The target is a DUF3055 domain-containing protein from Alkalibacillus.

Target sequence: MLNRTLSDETNEAQIRYVSFMGDARRYDIAIVKSDRDHDKSLIIDLQKSRYTEVCDSQIEDIDYFCHFLHLNNYEAEELHGYLSNVFNDGSTAVN

Starting antibody Fv, numbered sequentially along each chain: VH: QVQLVQSGGGLVQPGGSLRVSCAASGFTFSDYPMDWVRQAPGKGFEWVGRSRNKSRGYTTEYAASVRGRFTISRHTSEDLLYLELNTVKTEDTAVYFCARLLVFSPDDSHLVPYFDIWGQGTMVTVSS VL: DIQMTQSPSSVSASVGDRVIITCRASQGIYSDLAWYQQKPGRAPRLLIYDASRLHSGVPSRFSGRGSGTEFTLTINSLQPEDFATYYCQQDHGSPYTFGGGTKVEIK

Here is the predicted structure of the unmutated complex.
């Protein structure tokens, strides 16, 4: 039986590790931005070992986060609020 | 002692307006989301809406059946939650409960919201 | 909207009986489900959260099980104070819908 490689690439990526405390749980998130796809980020929930790719149009979609990260609506709203601040460099930060 | 004590309610004509109040005590009111849930006579429950906590700017969310007609607000210095029912219909006849949403994380990686404290209920009757 | 279907709608039982109540979600909700008890003229009381976790002060004869779309509440040895109506409620997504209720009546 032969193994056939379909693709094998090495790329550089910026990985941003963030941890924050929501109302009652912590979130440990990795945000991966690869040179291969400037429009997308890989969002990894390190607590639940779940991930999804997002583009600018998907960052505002709460139902998308619920579906792919297995979050309930309350969690999805917290994570979305935080990620919006991260992508906007604090221009909408909540103190 | 943690409790929610409701007031207001009563009889209102279709198209009219009414306010139901919910007084919180024994806990830090601003830390908790607060919901309204209703129960028509002899029926099950229908979620009405939510006022989020202070960290989320007290933003509100409504069931489609009441959106645009009902308003949830807080008097934060008096620890009061309000439900204003406007343009009421006969199908709005119900006992209205306020409830505190407790948000708990049993394993730090999962967040569980549930209603741990309920008010005693306030009857609203819409009849011509 | 996530539809919650409870069965049975009522059950007649005797003190000491084992009672099983079922709740079905129209889509996967993982473990995002709570069970409430309501006696006539009263506010609901939380029994179970996160599908299977017993709320403080709730007797251990109550237990919850399930994930995904299928959930059960079990009362292992029915007591006189357990005659009430029981509701499931999903906390996964808005609107936060309830099951239709199961009335547990004295036989």
């Amino acid at each position: 039986m032969l193994n056939r490689t379909l693709s094998d690439e090495t790329n550089e990526a910026q990985i941003r590790y963030v941890s924050f405390m929501g109302d009652a749980r912590r979130y440990d998130i990795a945000i991966v931005k690869s040179d291969r796809d400037h429009d997308k980020s890989l969002i990894i929930d390190l607590q639940k070992s779940r991930y999804t790719e997002v583009c600018d149009s998907q960052i505002e979609d709460i139902d998308y986060f619920c579906h792919f990260l297995h979050l309930n609506n309350y969690e999805a709203e917290e994570l979305h609020g935080y990620l919006s601040n991260v992508f906007n460099d604090g221009s909408t930060a909540v103190n | 002692q943690v409790q929610l004590v409701q007031s207001g309610g009563g009889l209102v004509q279709p198209g009219g307006s009414l306010r139901v109040s919910c007084a919180a005590s024994g806990f830090t009111f601003s830390d908790y989301p607060m919901d309204w849930v209703r129960q028509a006579p002899g029926k099950g429950f229908e979620w009405v809406g939510r006022s989020r906590n202070k960290s989320r700017g007290y933003t509100t969310e409504y069931a489609a059946s009441v959106r645009g007609r009902f308003t949830i607000s807080r008097h934060t210095s008096e620890d009061l939650l309000y439900l204003e029912l406007n343009t009421v219909k006969t199908e709005d006849t119900a006992v209205y409960f306020c409830a505190r949403l407790l948000v708990f994380s049993p394993d730090d990686s999962h967040l569980v919201p549930y209603f741990d404290i309920w008010g005693q209920g306030t009857m609203v009757t819409v009849s011509s | 909207d996530i539809q919650m279907t409870q069965s049975p709608s009522s059950v007649s039982a005797s003190v000491g009986d084992r009672v099983i109540i079922t709740c079905r979600a129209s889509q996967g909700i993982y473990s995002d489900l709570a069970w409430y008890q309501q006696k006539p003229g009263r506010a609901p009381r939380l029994l179970i959260y996160d599908a299977s976790r017993l709320h403080s002060g709730v007797p251990s004869r109550f237990s919850g099980r399930g994930s995904g779309t299928e959930f059960t509440l079990t009362i292992n040895s029915l007591q006189p104070e357990d005659f009430a109506t029981y509701y499931c409620q999903q906390d996964h997504g808005s609107p936060y819908t309830f099951g239709g209720g199961t009335k547990v009546e004295i036989k």

All structures here are computed rather than measured, so every effect on binding is a prediction.

## Mutant 1

The changes are D108S and S109G in heavy CDR-H3. Asp108 makes a backbone hydrogen bond with target Gln47, while Ser109 makes one with target Arg25 and rests against Gln47 and Lys48.

Predicted binding is about the same, so the starting design remains the current lead. Ser108 only grazes target Gln47, Gly109 makes a backbone bond with Lys48, and heavy Leu111 loses target Ala24. Neither original side chain seems essential.

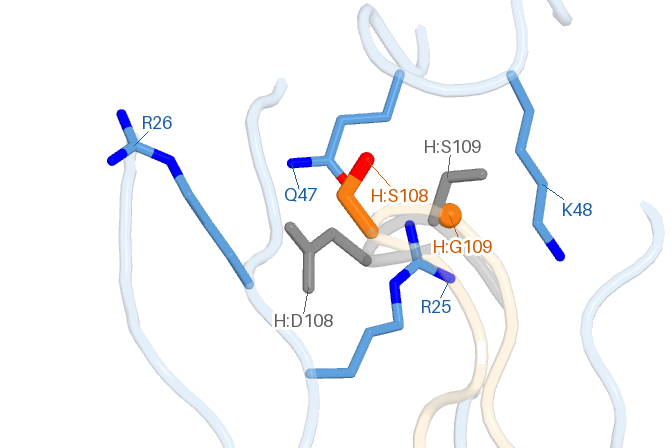
Heavy D108S and S109G near target Arg25, Gln47 and Lys48, with old side chains gray, new ones orange and target residues blue. Throughout, dashed lines are the polar contacts of just the one model drawn; only those that persist from model to model count as bonds in the text.

## Mutant 2

Heavy H110Y replaces a CDR-H3 histidine that lightly brushes target Arg25, Lys48, Asn72 and Glu75.

The change is expected to hurt badly and is dropped. The complex cannot be modeled reliably, and the histidine's faint contacts do not explain why.

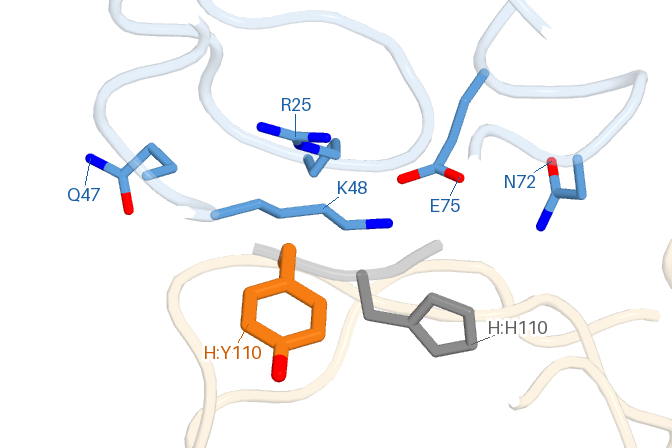
Heavy H110Y with target Arg25, Lys48, Asn72 and Glu75.

## Mutant 3

Heavy Ser105, in CDR-H3, lies against target Arg25. The change is S105F.

Predicted binding is far weaker, and the serine stays. No dependable binding arrangement emerges, perhaps because a bulky ring cannot fit where the loop runs close to the target.

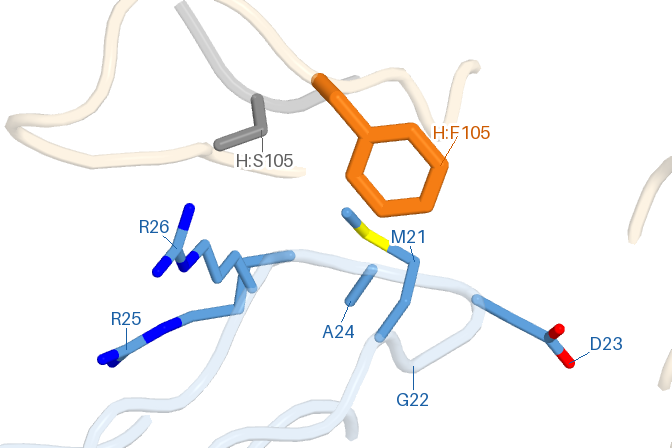
Heavy S105F with target Asp23, Ala24 and Arg25.

## Mutant 4

Heavy N53R alters a CDR-H2 residue that hydrogen bonds to target Asp23. Heavy S109Y replaces the serine beside target Arg25, Gln47 and Lys48.

The pair is predicted to be severely damaging and is discarded. The antibody's placement becomes uncertain. Tyrosine may crowd position 109, but this mutant alone cannot separate the changes.

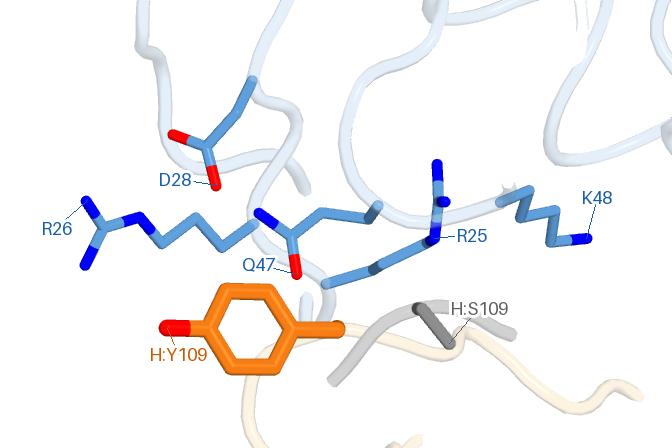
Heavy S109Y with target Arg25, Gln47 and Lys48.

## Mutant 5

Heavy D108N swaps a carboxylate for a similarly sized amide at the position that makes a backbone hydrogen bond with target Gln47.

This is predicted to strengthen binding, and the mutant becomes the current lead. Asn108 keeps that bond and also settles against target Arg26. Simple charge attraction would favor aspartate, so a better local fit is the likelier reason.

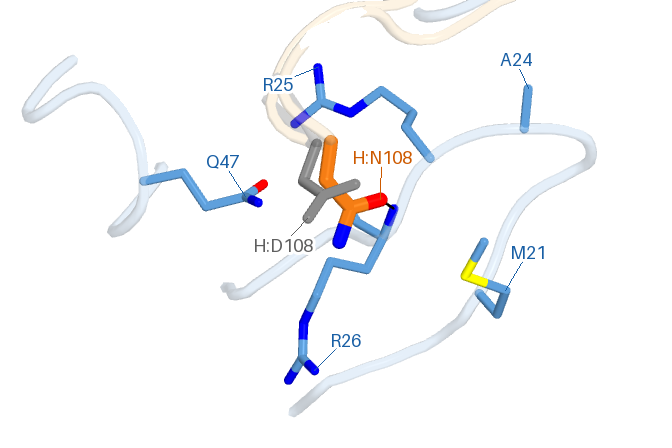
Heavy D108N with target Arg26 and Gln47.

## Mutant 6

Heavy N53R is now made alone, replacing the asparagine bonded to target Asp23.

It is predicted to be tolerated, without gain, and is not kept. Arg53 forms a salt bridge with target Asp23. Losses elsewhere may offset it: heavy Pro33, Arg56 and Asn108 lose contact with target Tyr74, Glu77 and Arg26, respectively. This points to S109Y as the likelier problem in mutant 4.

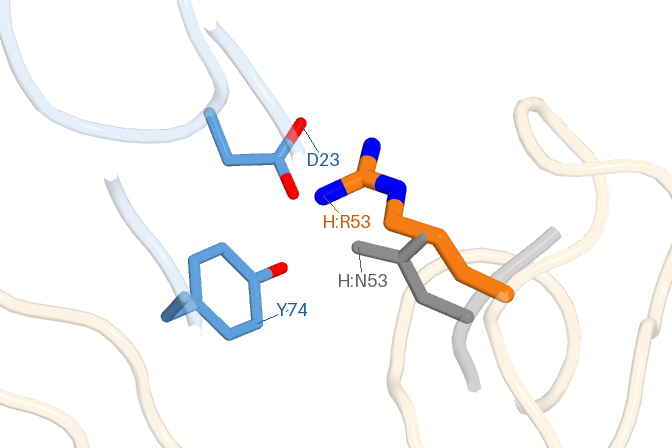
Heavy N53R with target Asp23 and Tyr74.

## Mutant 7

Heavy S105P, L111M and P113A accompany light G93R in CDR-L3. Ser105 touches target Ala24 and Arg25. Leu111 nestles among target Arg25, Tyr74 and Glu75, with backbone hydrogen bonds to Asn72 and Glu75. Heavy Pro113 and light Gly93 skim target Asn72 and Asn73, respectively.

The set is predicted to diminish binding sharply and is dropped. No trustworthy complex results. Adding one proline and removing another could reshape CDR-H3, though no change can be singled out.

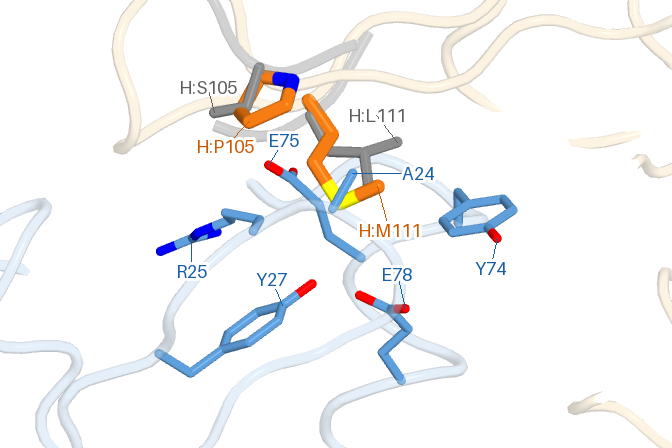
Heavy L111M and S105P with target Ala24, Arg25, Tyr74 and Glu75.

## Mutant 8

The changes are heavy P33R and light G93Q. Pro33, in CDR-H1, contacts target Tyr74, while Gly93 hardly reaches target Asn73.

Together they are expected to help, giving a new current lead. Arg33 keeps the Tyr74 contact, and Gln93 reaches target Asp63 and Cys66. Heavy Arg50 replaces light Tyr96 in hydrogen bonding to target Asn73. Heavy Asn108 gains a backbone bond with target Arg26, while heavy Arg56 loses target Glu77. Wider coverage of the target's helices may account for the gain.

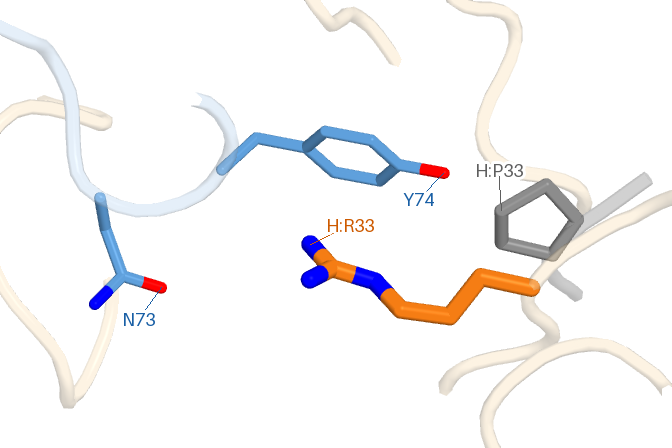
Heavy P33R with target Asn73 and Tyr74.

## Mutant 9

Heavy L101W and P113S both alter CDR-H3, where Leu101 leans on target Tyr74 and Pro113 on target Asn72.

Predicted binding is much weaker, and neither is kept. Trp101 still meets Tyr74, but Ser113 scarcely touches Asn72. Heavy Ser105 loses target Ala24, and heavy Asn108 loses its backbone bond with target Arg26. Extra bulk or lost rigidity may displace the loop.

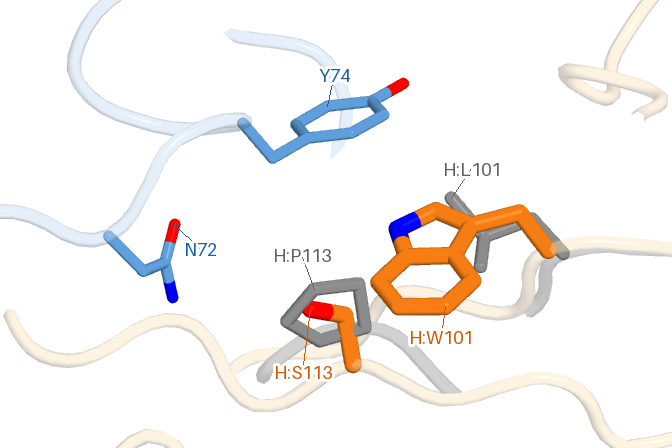
Heavy L101W and P113S with target Asn72 and Tyr74.

## Mutant 10

Heavy L111M is paired with light D32G in CDR-L1. Leu111 sits among target Ala24, Arg25, Tyr74 and Glu75, and Asp32 touches target Asn72.

This mutant is expected to hurt greatly and is set aside. Its docking is unreliable, as in the earlier methionine mutant. The site may prefer branched leucine, but L111M is never tested alone.

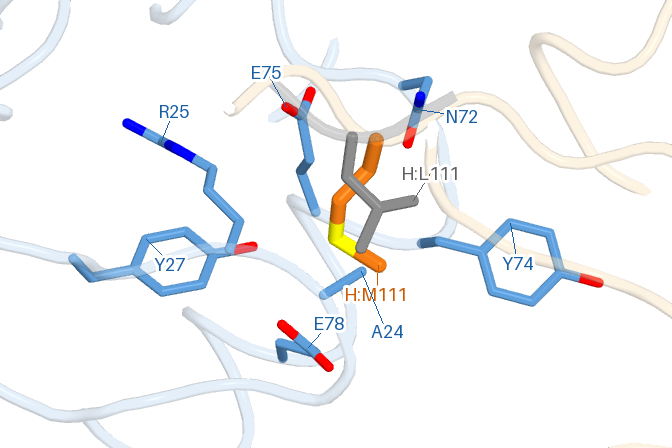
Heavy L111M with target Ala24, Arg25, Tyr74 and Glu75.

## Mutant 11

Heavy P113Y replaces the proline against target Asn72. Light D91E lengthens a CDR-L3 residue whose backbone bonds to that of target Asn73.

The pair is predicted to weaken binding, so the current lead stands. Tyr113 contacts target Asn72 and Tyr74, and light Tyr96 meets target Asn73, but Glu91 loses its backbone bond. Heavy Arg50, Ser105 and Asn108 also lose interactions. The added packing apparently cannot compensate.

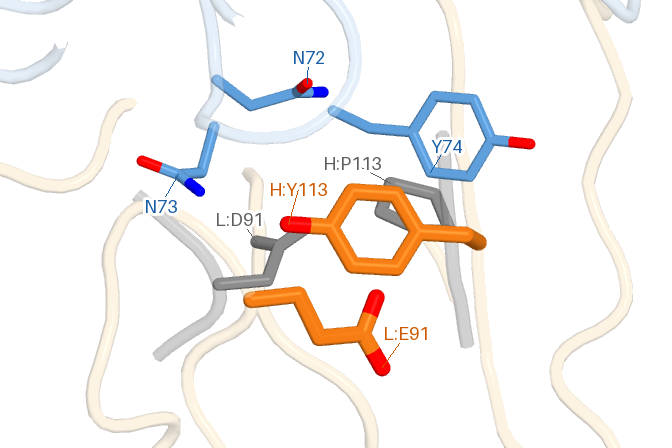
Heavy P113Y and light D91E with target Asn72, Asn73 and Tyr74.

## Mutant 12

The changes are heavy R52K and L101I. Arg52, in CDR-H2, forms a salt bridge with target Glu77, and Leu101 touches target Tyr74.

Predicted binding is weaker, and both are dropped. The new residues keep those contacts, but heavy Arg50 shifts from target Asn73 to Tyr74, heavy Asn53 loses target Asp23, and heavy Val103 loses target Ala24. Side-chain shape seems to matter even when charge and hydrophobicity are conserved.

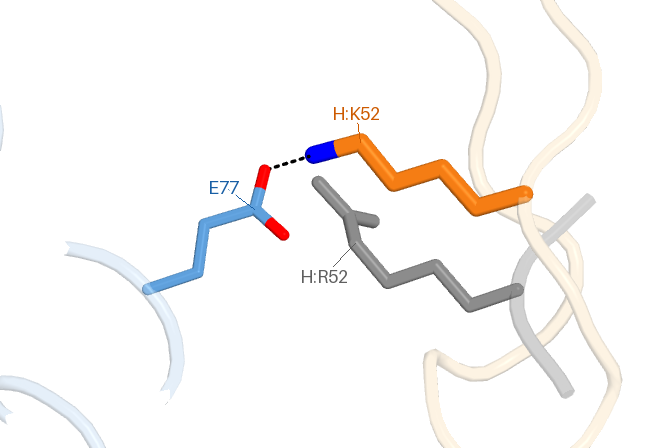
Heavy R52K with target Glu77.

## Mutant 13

Heavy N53R returns, with light D32Y, H92F and Q93L. Asn53 bonds to target Asp23, Asp32 touches target Asn72, and Gln93 touches target Asp63 and Cys66. His92 contacts target Cys66 and bonds to the backbones of Leu71 and Asn73.

The combination is predicted to boost binding and becomes the current lead. Light Tyr32 covers target His70, Leu71 and Asn72, hydrogen bonding to the His70 backbone. Light Phe92 lies against target Cys66, His67 and Leu71 and retains the Asn73 bond. Light Leu93 keeps the glutamine's contacts, and heavy Arg53 forms a salt bridge with target Asp23. Since N53R alone made little difference, broader light-chain packing is the likelier source of the gain.

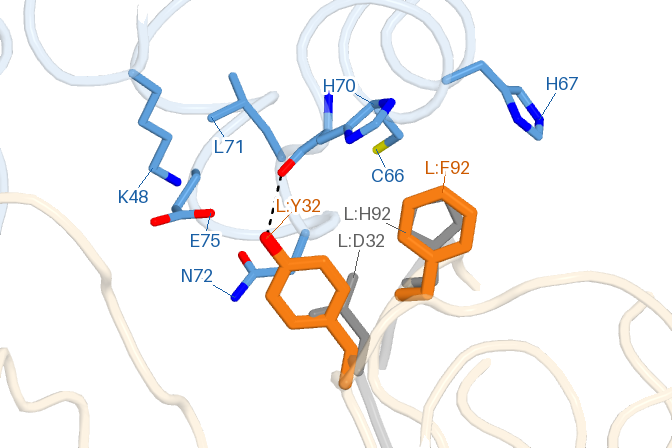
Light H92F and D32Y with target Cys66, His67, His70, Leu71 and Asn72.

## Mutant 14

Heavy R56Y, V103W and N108D join light F92Y. Arg56, in CDR-H2, forms salt bridges with target Asp23 and Glu78. Val103 touches target Asp23, Ala24 and Tyr74; Asn108 holds target Arg26 and Gln47; and Phe92 covers target Cys66, His67 and Leu71.

These changes are predicted to be highly damaging and are discarded. Tyr56 touches target Glu78 but cannot form salt bridges, Trp103 loses Ala24, and Asp108 retains only faint contacts. Tyr92 bonds to the target's Cys66 backbone but leaves His67 and Leu71. These losses plausibly outweigh a new salt bridge between heavy Arg50 and target Glu77.

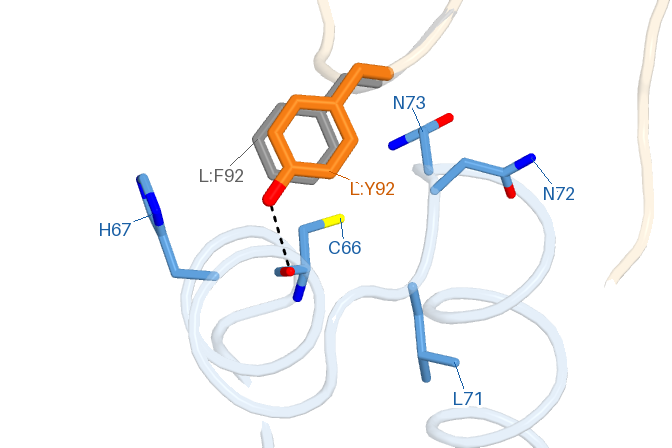
Light F92Y with target Cys66, His67 and Leu71.

## Mutant 15

Heavy N108D is combined with heavy H110Y. Asn108 makes backbone bonds with target Arg26 and Gln47, and His110 now rests against target Lys48.

Predicted binding is essentially unchanged, and the current lead stays. Asp108 still touches Arg26 but loses that hydrogen bond, Tyr110 only brushes target Arg25 and Glu75, and heavy Pro113 gains target Tyr74. Given mutants 2 and 5, the effects at both positions evidently depend on the surrounding sequence.

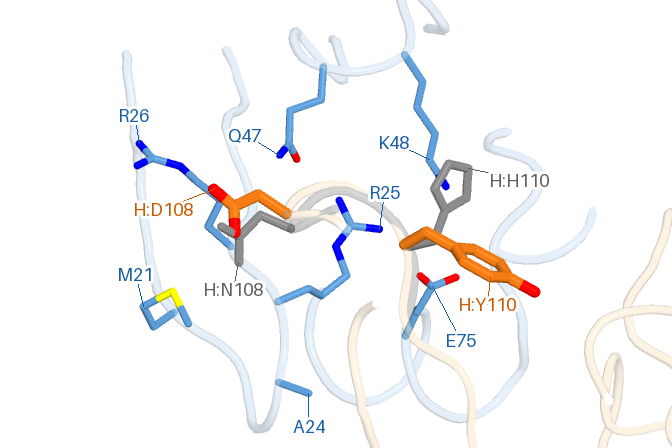
Heavy N108D and H110Y with target Arg25, Arg26, Gln47 and Lys48.

## Mutant 16

Heavy V112Y changes a CDR-H3 residue with no persistent target contact. Light Y30F removes the hydroxyl from a CDR-L1 tyrosine that touches and hydrogen bonds to target His70.

The pair is predicted to be advantageous and is carried forward as the current lead. Phe30 stays against His70 without the bond, and Tyr112 makes no lasting contact. Heavy Pro113 gains target Asn72, while heavy Val103 loses target Asp23. The contacts do not clearly explain the gain, although Tyr112 might brace the loop.

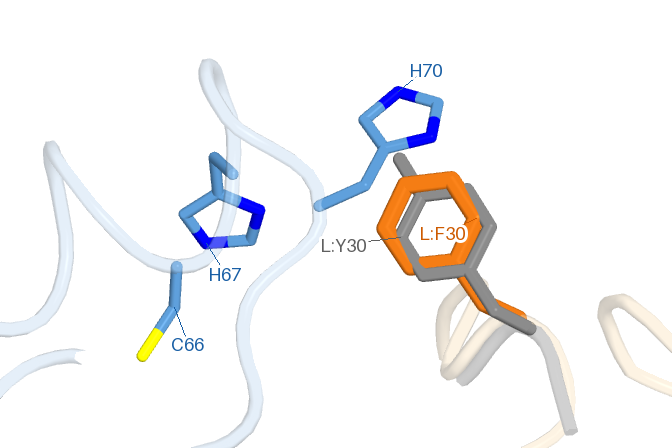
Light Y30F with target Cys66, His67 and His70.

## Mutant 17

Heavy S109K replaces the serine that bonds with target Arg25 and touches Gln47. Light Y32H shrinks the ring spanning target His70, Leu71 and Asn72.

Predicted binding is far weaker, and neither change is kept. Both residues retain their backbone hydrogen bonds, but Lys109 loses Gln47, and His32 no longer lies against His70 or Leu71. Lost packing could be responsible, as could placing lysine near the target's positive Arg25 and Lys48.

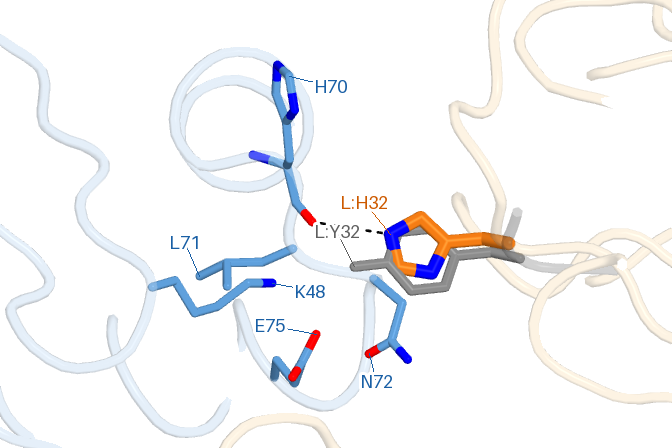
Light Y32H with target His70, Leu71 and Asn72.

## Final design

Mutant 16 is the best overall, with a confidently modeled interface and far stronger predicted binding than the start. It carries heavy P33R, N53R, D108N and V112Y, and light Y30F, D32Y, H92F and G93L.

Final sequence: VH: QVQLVQSGGGLVQPGGSLRVSCAASGFTFSDYRMDWVRQAPGKGFEWVGRSRRKSRGYTTEYAASVRGRFTISRHTSEDLLYLELNTVKTEDTAVYFCARLLVFSPDNSHLYPYFDIWGQGTMVTVSS VL: DIQMTQSPSSVSASVGDRVIITCRASQGIFSYLAWYQQKPGRAPRLLIYDASRLHSGVPSRFSGRGSGTEFTLTINSLQPEDFATYYCQQDFLSPYTFGGGTKVEIK

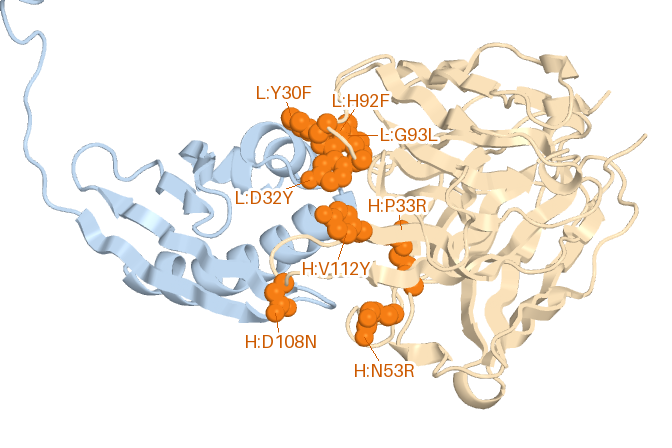
The final complex, with the target pale blue, the antibody pale orange and side chains that differ from the start as orange spheres.

## What the target wants

The predictions favor arginines at heavy 52, 53 and 56, facing the target's acidic Asp23, Glu77 and Glu78. Around target Tyr74, they favor heavy Arg33 and the compact nonpolar Leu101, Val103, Leu111 and Pro113. Beside target Arg25, Arg26 and Gln47, they favor small residues at heavy 105 and 109 and, depending on context, asparagine at 108.

On the light chain, they favor aromatic rings at 30, 32 and 92, covering target Cys66, His67, His70 and Leu71. Position 93 appears to need a side chain that reaches target Asp63 and Cys66.

The models argue against phenylalanine at heavy 105. From combined changes, they also caution against tryptophan at heavy 101 or 103, tyrosine or lysine at heavy 109, replacing heavy Arg52, Arg56, Leu111 or Pro113, and shrinking light Tyr32.